Nanobody variants against an HTH deoR-type domain-containing protein from Coriobacteriales

Target sequence: MTKRAKVSAAVGVRINERELDILKRIQAGVAPCVLSVNGLARDFSCSVATVRNSIRALEDKDLITVRARFLRNGGQLENEYELTEAGGRILEVNGSLE

Starting nanobody (VHH) sequence: QVQLVESGGGMVQPGGSLRLSCAASGFVFSFFPMSWVRRAPGKGPEWVSYITTFIGETDYADSVKGRFTISRDNAKNTLYLQMNSLKPEDTALYYCARTLIVGGKLTPRIWGQGTQVTVSS

Co-folded model of the target and the binder:
């Protein structure tokens, strides 16, 4: 089963299928949207590195905002994720019938 | 073009039930969270319920929790609201909305024309 990368020319920003899947997952969660990188890797049947790279790419493209969370002892918790307005536009474009 | 068409409204006595439907077309229905919003006479819009796409999570306004049930059928491109134990304060124009969660906030983006629900003796 081979997946193809999708390109969204309407926003002028390219994303691939994994990045789109992550955007859709952020839409599936109730705010605050807390996502486990290990959980995403399991759900999407891909490596943790692939998930991390996809999240970094989305953040670099200003499609999501990532907020780090920590325990009182400094230990890191799973991040919070939000769509930006641009991230929402990407979903609207990719949800159009083409 | 995107269309959302609500139906199933009507007049019903207190304690009665209605089922609203929203037929969606012109977009990939399963991509988007969906919501019901209502507007009572002389009032602004009030969020009623939403349902997400991937996990199918639902939530309800406190005023309808336990009485209303939101659901969707992605194969039929249809959103539903089952309304039980209806009260006069449920009287409103009920809208189906294509929704996004942007900046952590539920944001209705596209609306239908609404279907009227009237609860009175």
């Amino acid at each position: 089963m081979t997946k193809r990368a999708k390109v969204s020319a309407a926003v002028g920003v390219r994303i691939n299928e994994r990045e789109l899947d992550i955007l859709k997952r952020i839409q599936a969660g109730v705010a605050p949207c807390v996502l486990s990188v290990n959980g995403l890797a399991r759900d999407f049947s891909c490596s943790v590195a692939t998930v991390r790279n996809s999240i970094r790419a989305l953040e670099d493209k200003d499609l999501i905002t990532v907020r780090a969370r920590f325990l009182r002892n400094g230990g890191q918790l799973e991040n919070e994720y939000e769509l930006t307005e641009a991230g929402g536009r990407i979903l609207e474009v990719n949800g159009s019938l083409e | 073009q995107v269309q959302l068409v609500e139906s199933g409204g009507g007049m019903v006595q207190p304690g009665g039930s209605l089922r609203l439907s929203c037929a969606a077309s012109g977009f990939v229905f399963s991509f988007f969270p969906m919501s019901w919003v209502r507007r009572a006479p002389g009032k602004g819009p009030e969020w009623v319920s939403y349902i997400t796409t991937f996990i199918g999570e639902t939530d309800y306004a406190d005023s309808v929790k336990g009485r209303f049930t939101i659901s969707r059928d992605n194969a039929k491109n249809t959103l539903y609201l089952q309304m039980n134990s209806l009260k006069p304060e449920d009287t409103a124009l009920y809208y189906c909305a294509r929704t996004l969660i942007v900046g952590g906030k539920l944001t209705p983006r596209i609306w239908g024309q609404g279907t009227q629900v009237t609860v009175s003796s």

The site spans two parts of the target. One is a helix end and the following loop, from Gln27 to Ala31. The other runs from a strand at Leu83, along a helix carrying Glu85, Gly88, Leu91, Glu92 and Gly95, into a loop at Leu97. Residues are numbered sequentially along each chain, not by an antibody scheme.

All structures and outcomes here come from computation, and none is an experimental measurement. Each mutant is made from, and compared with, the reference, which is the best design so far and initially the starting nanobody.

1. The mutant combines p.Phe27Val in CDR1 with p.Tyr50Trp in CDR2. Binder Phe27 grazes target Gly95 and Leu97, and Tyr50 rests against target Val30. Predicted affinity decreases sharply relative to the reference. No reliable binding pose emerges, so the loss cannot be assigned to either the smaller side chain at 27 or the larger ring at 50.

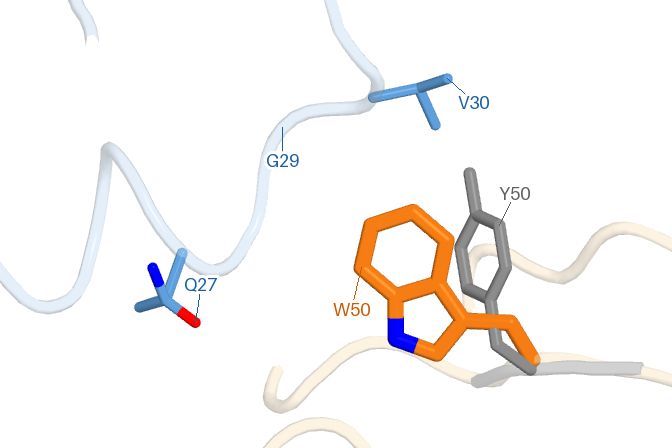
Edit p.Tyr50Trp is overlaid on the reference pose, with the old side chain gray, the new one orange, and target Gln27, Gly29 and Val30 blue. The close-ups each come from a single predicted structure, whose polar contacts are dashed; the discussion ignores those that don't recur across predictions.

2. The edits are p.Phe31Trp in CDR1 and p.Leu100His in CDR3. Phe31 contacts target Lys24, Asn94 and Gly95, while Leu100 sits among target Gln27, Gly88 and Glu92. The pair is predicted to make the nanobody bind much worse. Its placement becomes uncertain, perhaps because of the bulky indole, the polar imidazole or both.

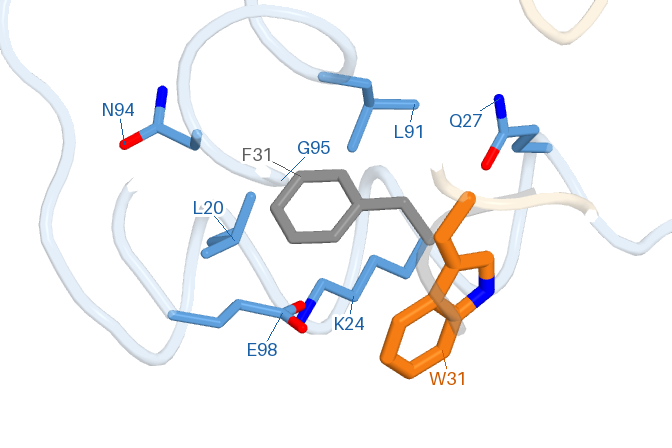
Edit p.Phe31Trp is shown with target residues including Lys24, Asn94 and Gly95.

3. This mutant carries p.Pro33Ala in CDR1 and p.Leu100Phe in CDR3. Both original residues touch target Gln27, and Leu100 also reaches target Gly88 and Glu92. Following these edits, the modelled complex shows greatly impaired binding. It has no dependable pose. A rigid aromatic ring may fit poorly in place of leucine, or losing proline may loosen CDR1.

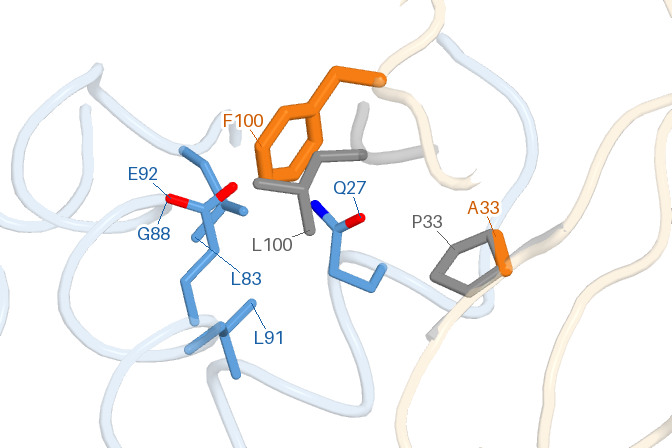
Edits p.Leu100Phe and p.Pro33Ala are overlaid on the reference pose near target Gln27, Gly88 and Glu92.

4. Edit p.Gly103Leu replaces a CDR3 glycine whose backbone hydrogen-bonds to the backbone of target Leu83. When it is introduced, the complex is predicted to be weaker. The mutant cannot be placed with confidence, so contacts do not explain the loss. In this sequence, the loop may accommodate leucine less easily than flexible glycine.

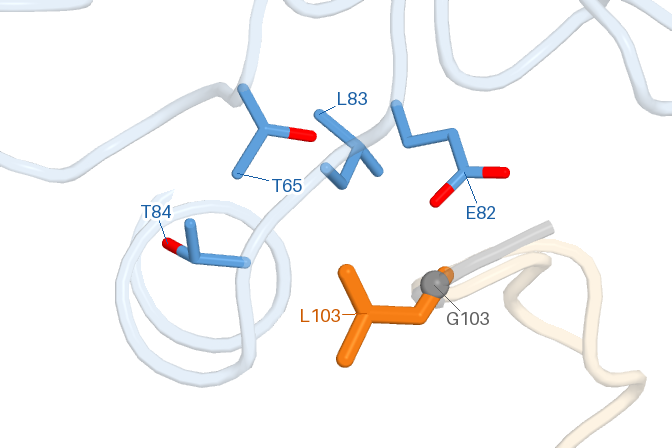
Edit p.Gly103Leu is shown with target Thr65, Glu82, Leu83 and Thr84.

5. Edit p.Phe32Tyr adds a hydroxyl to the CDR1 ring that lies against target Leu91, Glu92 and Gly95. By the prediction, it probably impairs binding severely. No convincing pose remains. The ring may sit too snugly against the helix to admit a hydroxyl, which needs both room and a hydrogen-bond partner.

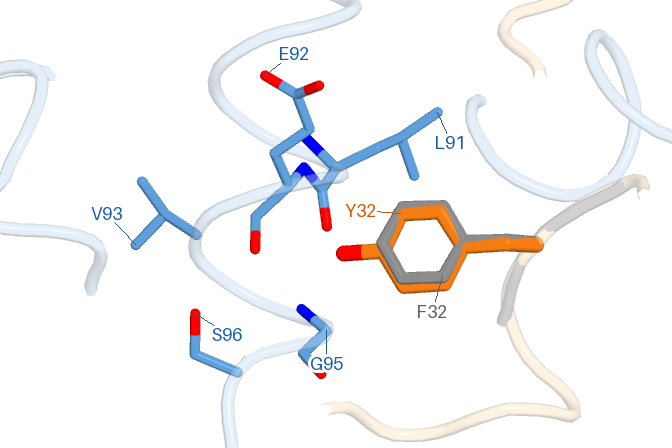
Edit p.Phe32Tyr is overlaid on the reference pose beside target Leu91, Glu92 and Gly95.

6. Edit p.Leu100Ala shortens the CDR3 side chain that meets target Gln27, Gly88 and Glu92. Computed affinity decreases relative to the reference, which is still the starting design. The new contacts are uncertain, but a methyl group is probably too short to bridge the two parts of the site as leucine does.

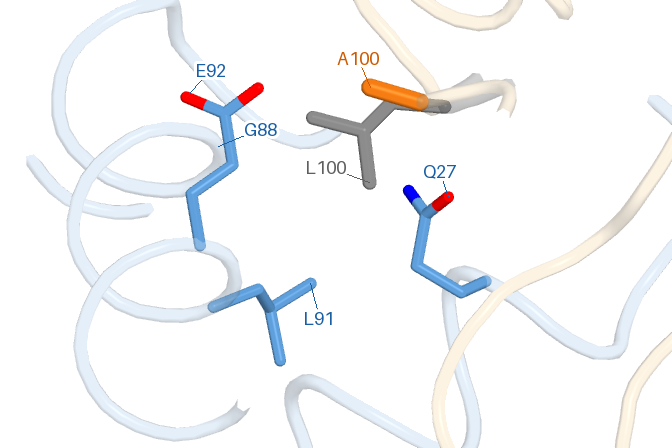
Edit p.Leu100Ala is overlaid on the reference pose among target Gln27, Gly88, Leu91 and Glu92.

7. Edit p.Phe31Ile replaces the CDR1 ring that contacts target Lys24, Asn94 and Gly95. It is predicted to make the nanobody bind better, and this mutant becomes the reference. Ile31 keeps only the contact with target Lys24, so added packing does not explain the gain. A smaller hydrophobic residue may let the rest of the loop settle more comfortably.

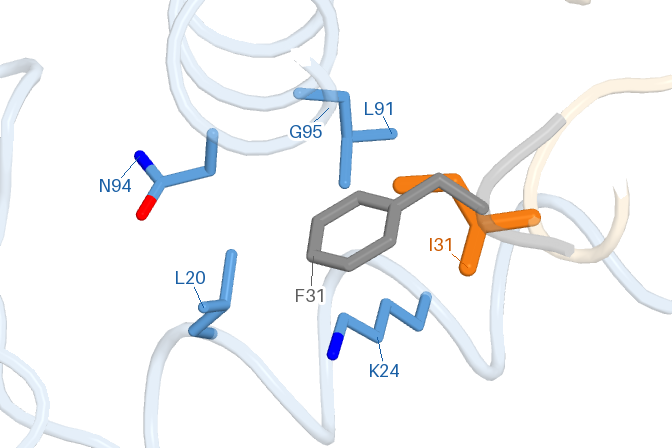
Edit p.Phe31Ile is shown with target Leu20, Lys24, Leu91, Asn94 and Gly95.

8. The mutant pairs p.Arg98Ala with p.Ile101Ser in CDR3. Arg98 forms a salt bridge with target Glu92, and the Ile101 backbone hydrogen-bonds to target Gln27. Following the edits, the complex shows heavily impaired predicted binding. Its geometry is unresolved. Alanine cannot make the salt bridge and serine offers little hydrophobic surface, so either could contribute.

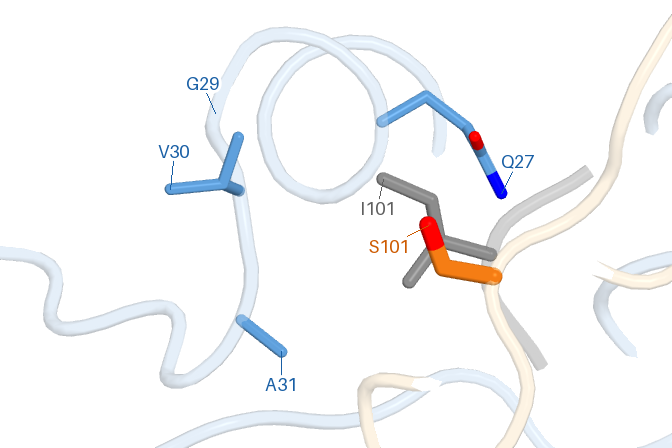
Edit p.Ile101Ser is overlaid on the reference pose near target Gln27, Gly29, Val30 and Ala31.

9. Edits p.Phe32Trp and p.Tyr50Trp enlarge two aromatic residues. Phe32 in CDR1 lies on target Leu91, Glu92 and Gly95, and Tyr50 in CDR2 on target Val30. When both are introduced, the modelled complex is far weaker. No trustworthy pose is found. Crowding is plausible at either position, though neither tryptophan is tested alone.

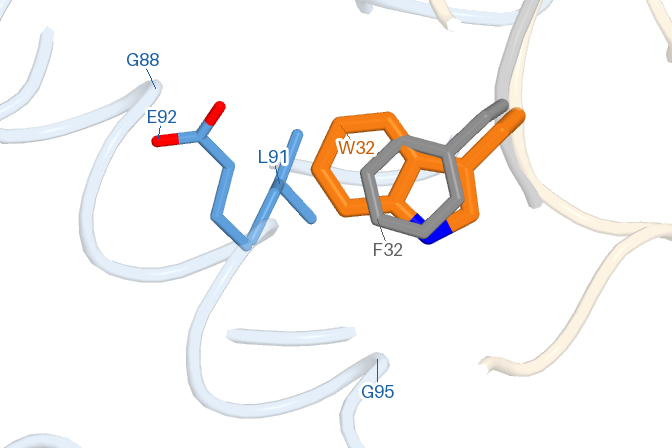
Edit p.Phe32Trp is overlaid on the reference pose beside target Gly88, Leu91, Glu92 and Gly95.

10. The edits are p.Thr52Leu and p.Thr53Ala in CDR2. Thr52 touches target Ala28 and hydrogen-bonds to its backbone, while Thr53 only brushes target Gln27 and Ala28. Together they probably impair binding greatly, according to the prediction. The nanobody has no well-defined placement. Losing the Thr52 hydroxyl is one possible cause, inseparable here from leucine's bulk and the edit at 53.

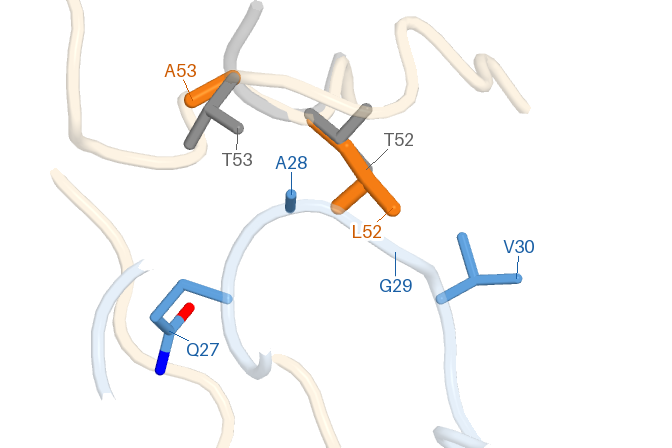
Edits p.Thr52Leu and p.Thr53Ala are overlaid on the reference pose along target Gln27 to Val30.

11. This mutant combines p.Val102Ile and p.Gly103Leu in CDR3. Val102 contacts target Thr84, and Gly103 makes a backbone hydrogen bond with target Leu83. Predicted affinity increases, and both edits join Ile31 in the reference. Ile102 reaches target Glu85 as well as Thr84, while Leu103 keeps the backbone bond and also leans on Thr84. The larger side chains may cover this patch more fully. Since p.Gly103Leu alone is unfavorable in mutant 4, its effect appears to depend on context, here Ile102, Ile31 or both.

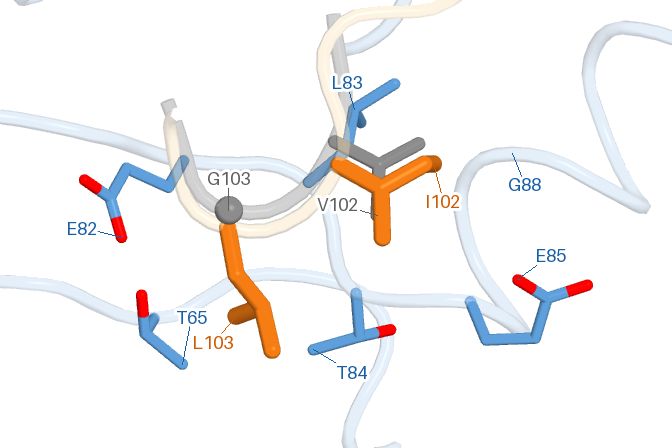
Edits p.Val102Ile and p.Gly103Leu are shown with target residues including Leu83, Thr84 and Glu85.

12. The edits are p.Gly26Lys and p.Pro33Ile in CDR1. Gly26 shares a backbone hydrogen bond with target Leu97, and Pro33 touches target Gln27. The pair is expected to make the nanobody bind better, and both enter the reference. Lys26 lacks that bond and only skims target Ser96 and Leu97, while Ile33 still meets Gln27. Elsewhere, binder Arg109 is no longer close to target Arg89. Less repulsion between these positive charges may help, but neither edit can be credited alone.

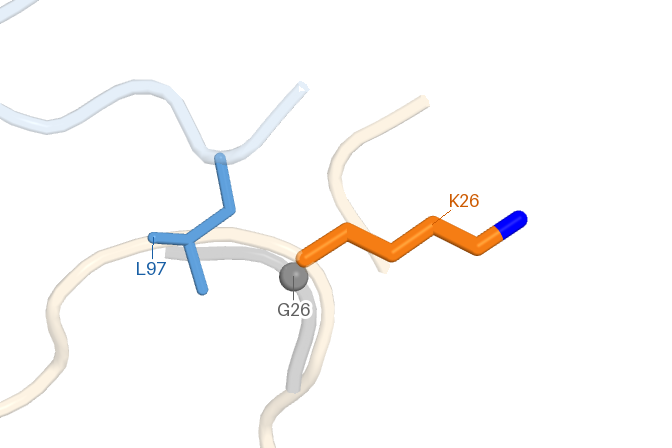
Edit p.Gly26Lys is shown with target Leu97.

13. Edit p.Leu100His is made on its own, at the CDR3 position between target Gln27, Gly88 and Glu92. Following it, the modelled complex shows severely impaired binding. No credible pose is obtained. Histidine alone is thus enough for a large predicted loss, probably because a flat, polar ring cannot reproduce the fit of leucine.

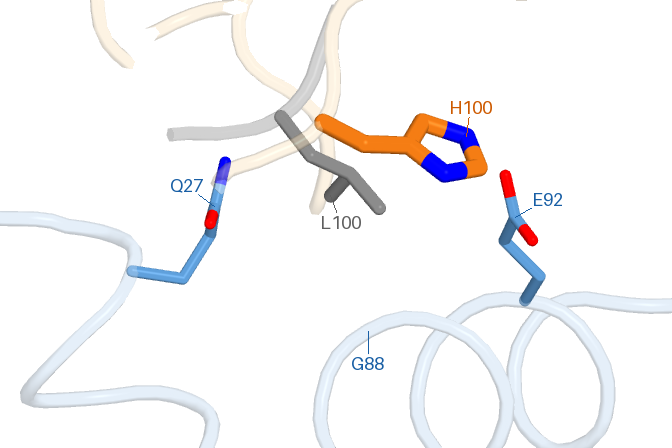
Edit p.Leu100His is overlaid on the reference pose among target Gln27, Gly88 and Glu92.

14. The mutant carries p.Leu100Asn and p.Ile101Leu in CDR3. Leu100 contacts target Gln27, Gly88 and Glu92, while Ile101 rests on target Val30 and bonds through its backbone to Gln27. When the edits are introduced, the complex is predicted to be much weaker. The new contacts cannot be established. Asparagine is branched like leucine but polar, which may suit the position poorly, though the altered branching at 101 could also matter.

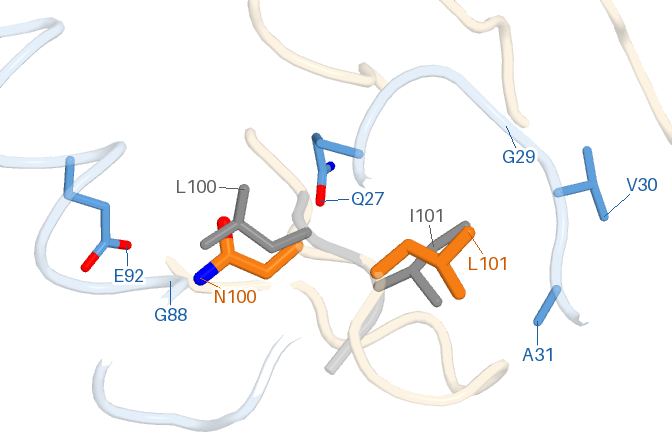
Edits p.Leu100Asn and p.Ile101Leu are overlaid on the reference pose near target Gln27, Val30, Gly88 and Glu92.

15. Edits p.Arg98Tyr and p.Arg109Tyr replace two CDR3 arginines. Both form salt bridges with target Glu92, and Arg109 forms another with target Glu85. The computed result is that the pair probably impairs binding greatly. The nanobody adopts a different pose, in which Tyr98 has no consistent target contact and Tyr109 lies against target Arg89 and Ile90, hydrogen-bonding to the Ile90 backbone. This suggests that charge pairing with the acidic helix helps to orient the binder.

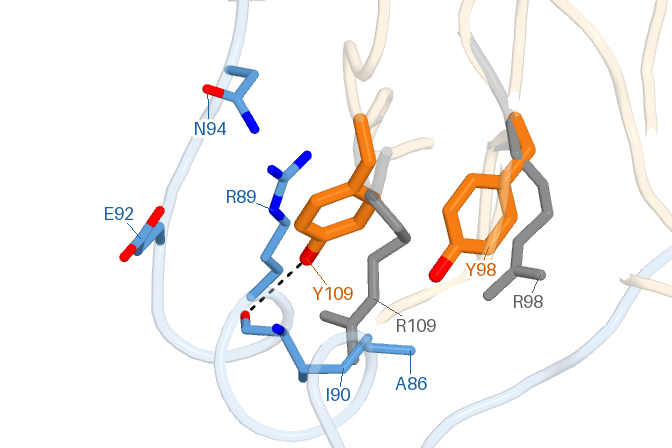
Edits p.Arg98Tyr and p.Arg109Tyr are shown near target Arg89, Ile90 and Glu92, with the reference overlaid on the mutant's pose.

16. The mutant combines the CDR1 reversion p.Lys26Gly with p.Leu100Pro in CDR3. Lys26 lightly touches target Ser96 and Leu97, and Leu100 meets target Gln27, Gly88 and Glu92. Predicted affinity falls far below that of the reference. No pose is well supported. Proline restricts the backbone and lacks the reach of leucine, which could account for the loss, although the reversion may share in it.

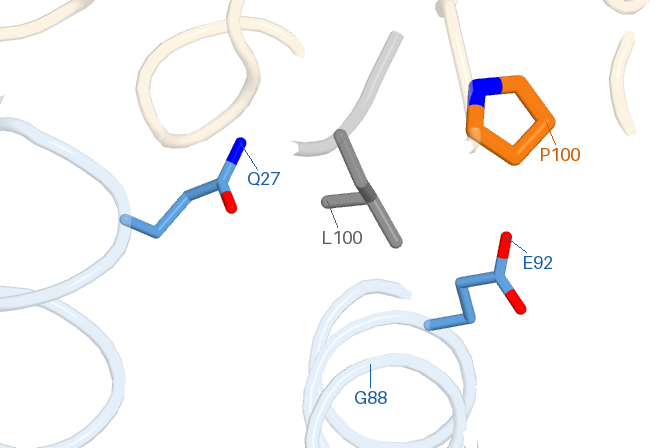
Edit p.Leu100Pro is overlaid on the reference pose among target Gln27, Gly88 and Glu92.

17. Edit p.Ile101Arg replaces the CDR3 residue that contacts target Val30 and bonds through its backbone to target Gln27. The nanobody is predicted to bind about as well as before, and the reference keeps isoleucine. Arg101 retains the Gln27 bond, adds one to the backbone of target Gly29, and touches target Ala31 instead of Val30. Meanwhile, binder Arg109 comes near the like-charged target Arg89, and binder Phe32 loses contact with target Leu91. These gains and losses may cancel.

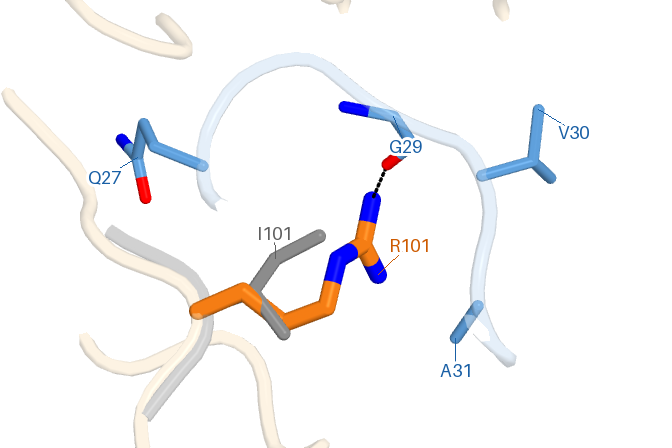
Edit p.Ile101Arg is shown with target Gln27, Gly29, Val30 and Ala31.

18. The edits are p.Phe27His in CDR1 and p.Ile101Val in CDR3. Binder Phe27 grazes target Gly95 and Leu97, while Ile101 contacts target Val30 and hydrogen-bonds to target Gln27. When both are introduced, the modelled complex is weaker. His27 makes only glancing contact with target Gly95 and Glu98, and Val101 keeps Val30 but loses the backbone bond. Binder Arg98 also loses its salt bridge to target Glu92, against which binder Arg109 now packs. The two lost polar links may explain the decline, but cannot be traced to one edit.

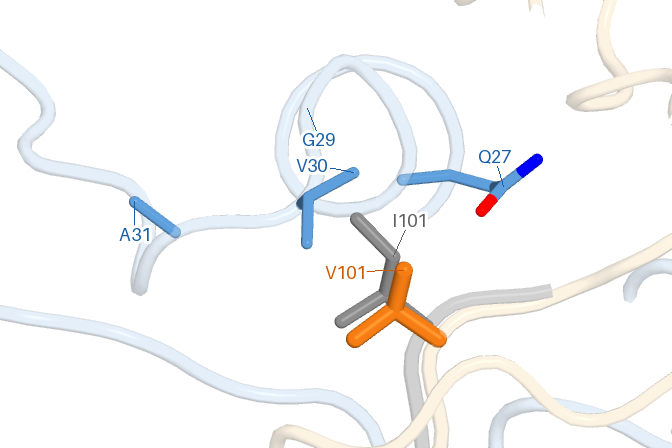
Edit p.Ile101Val is shown with target Gln27, Gly29, Val30 and Ala31.

The best design overall is mutant 12, which carries p.Gly26Lys, p.Phe31Ile, p.Pro33Ile, p.Val102Ile and p.Gly103Leu. Its predicted binding is far better than that of the start, and its interface is modelled with moderate confidence.

Final sequence: QVQLVESGGGMVQPGGSLRLSCAASKFVFSIFIMSWVRRAPGKGPEWVSYITTFIGETDYADSVKGRFTISRDNAKNTLYLQMNSLKPEDTALYYCARTLIILGKLTPRIWGQGTQVTVSS

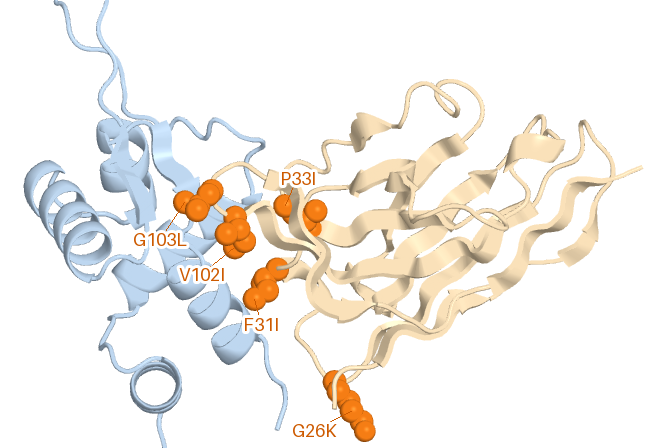
The whole final complex is shown with the target pale blue, the binder pale orange, and side chains that differ from the start as orange spheres.

The predictions favor a binder with closely fitting hydrophobic residues at the center of the site. Binder Leu100 bridges target Gln27, Gly88 and Glu92, and every mutant that replaces it fares worse, including the single edits to alanine and histidine. Binder Phe32 lies along the helix at target Leu91 to Gly95, where even an added hydroxyl is strongly disfavored. Beside them, positive side chains at binder positions 98 and 109 pair with the acidic patch of target Glu85 and Glu92.

Around that center, the favored design hydrogen-bonds to target Gln27 through the backbone of binder Thr99 and Ile101, and to target Leu83 through that of Leu103. Position 101 accepts isoleucine or arginine, both of which keep its bond. Aliphatic residues are preferred at 31 and, as a pair, at 102 and 103 over target Thr84, while Ile33 is supported only together with Lys26. Binder Val28 adds a backbone bond to target Gly95, and binder Tyr50 and Phe54 cover target Val30 and Ala28, respectively.

The predictions argue against changing binder Leu100 or Phe32, removing the two arginines, or adding Leu103 by itself to the starting sequence. Tryptophan at 31 or 50, replacement of Phe27, serine, leucine or valine at 101, and loss of the threonines at 52 and 53 also warrant caution, although each is seen only alongside another edit.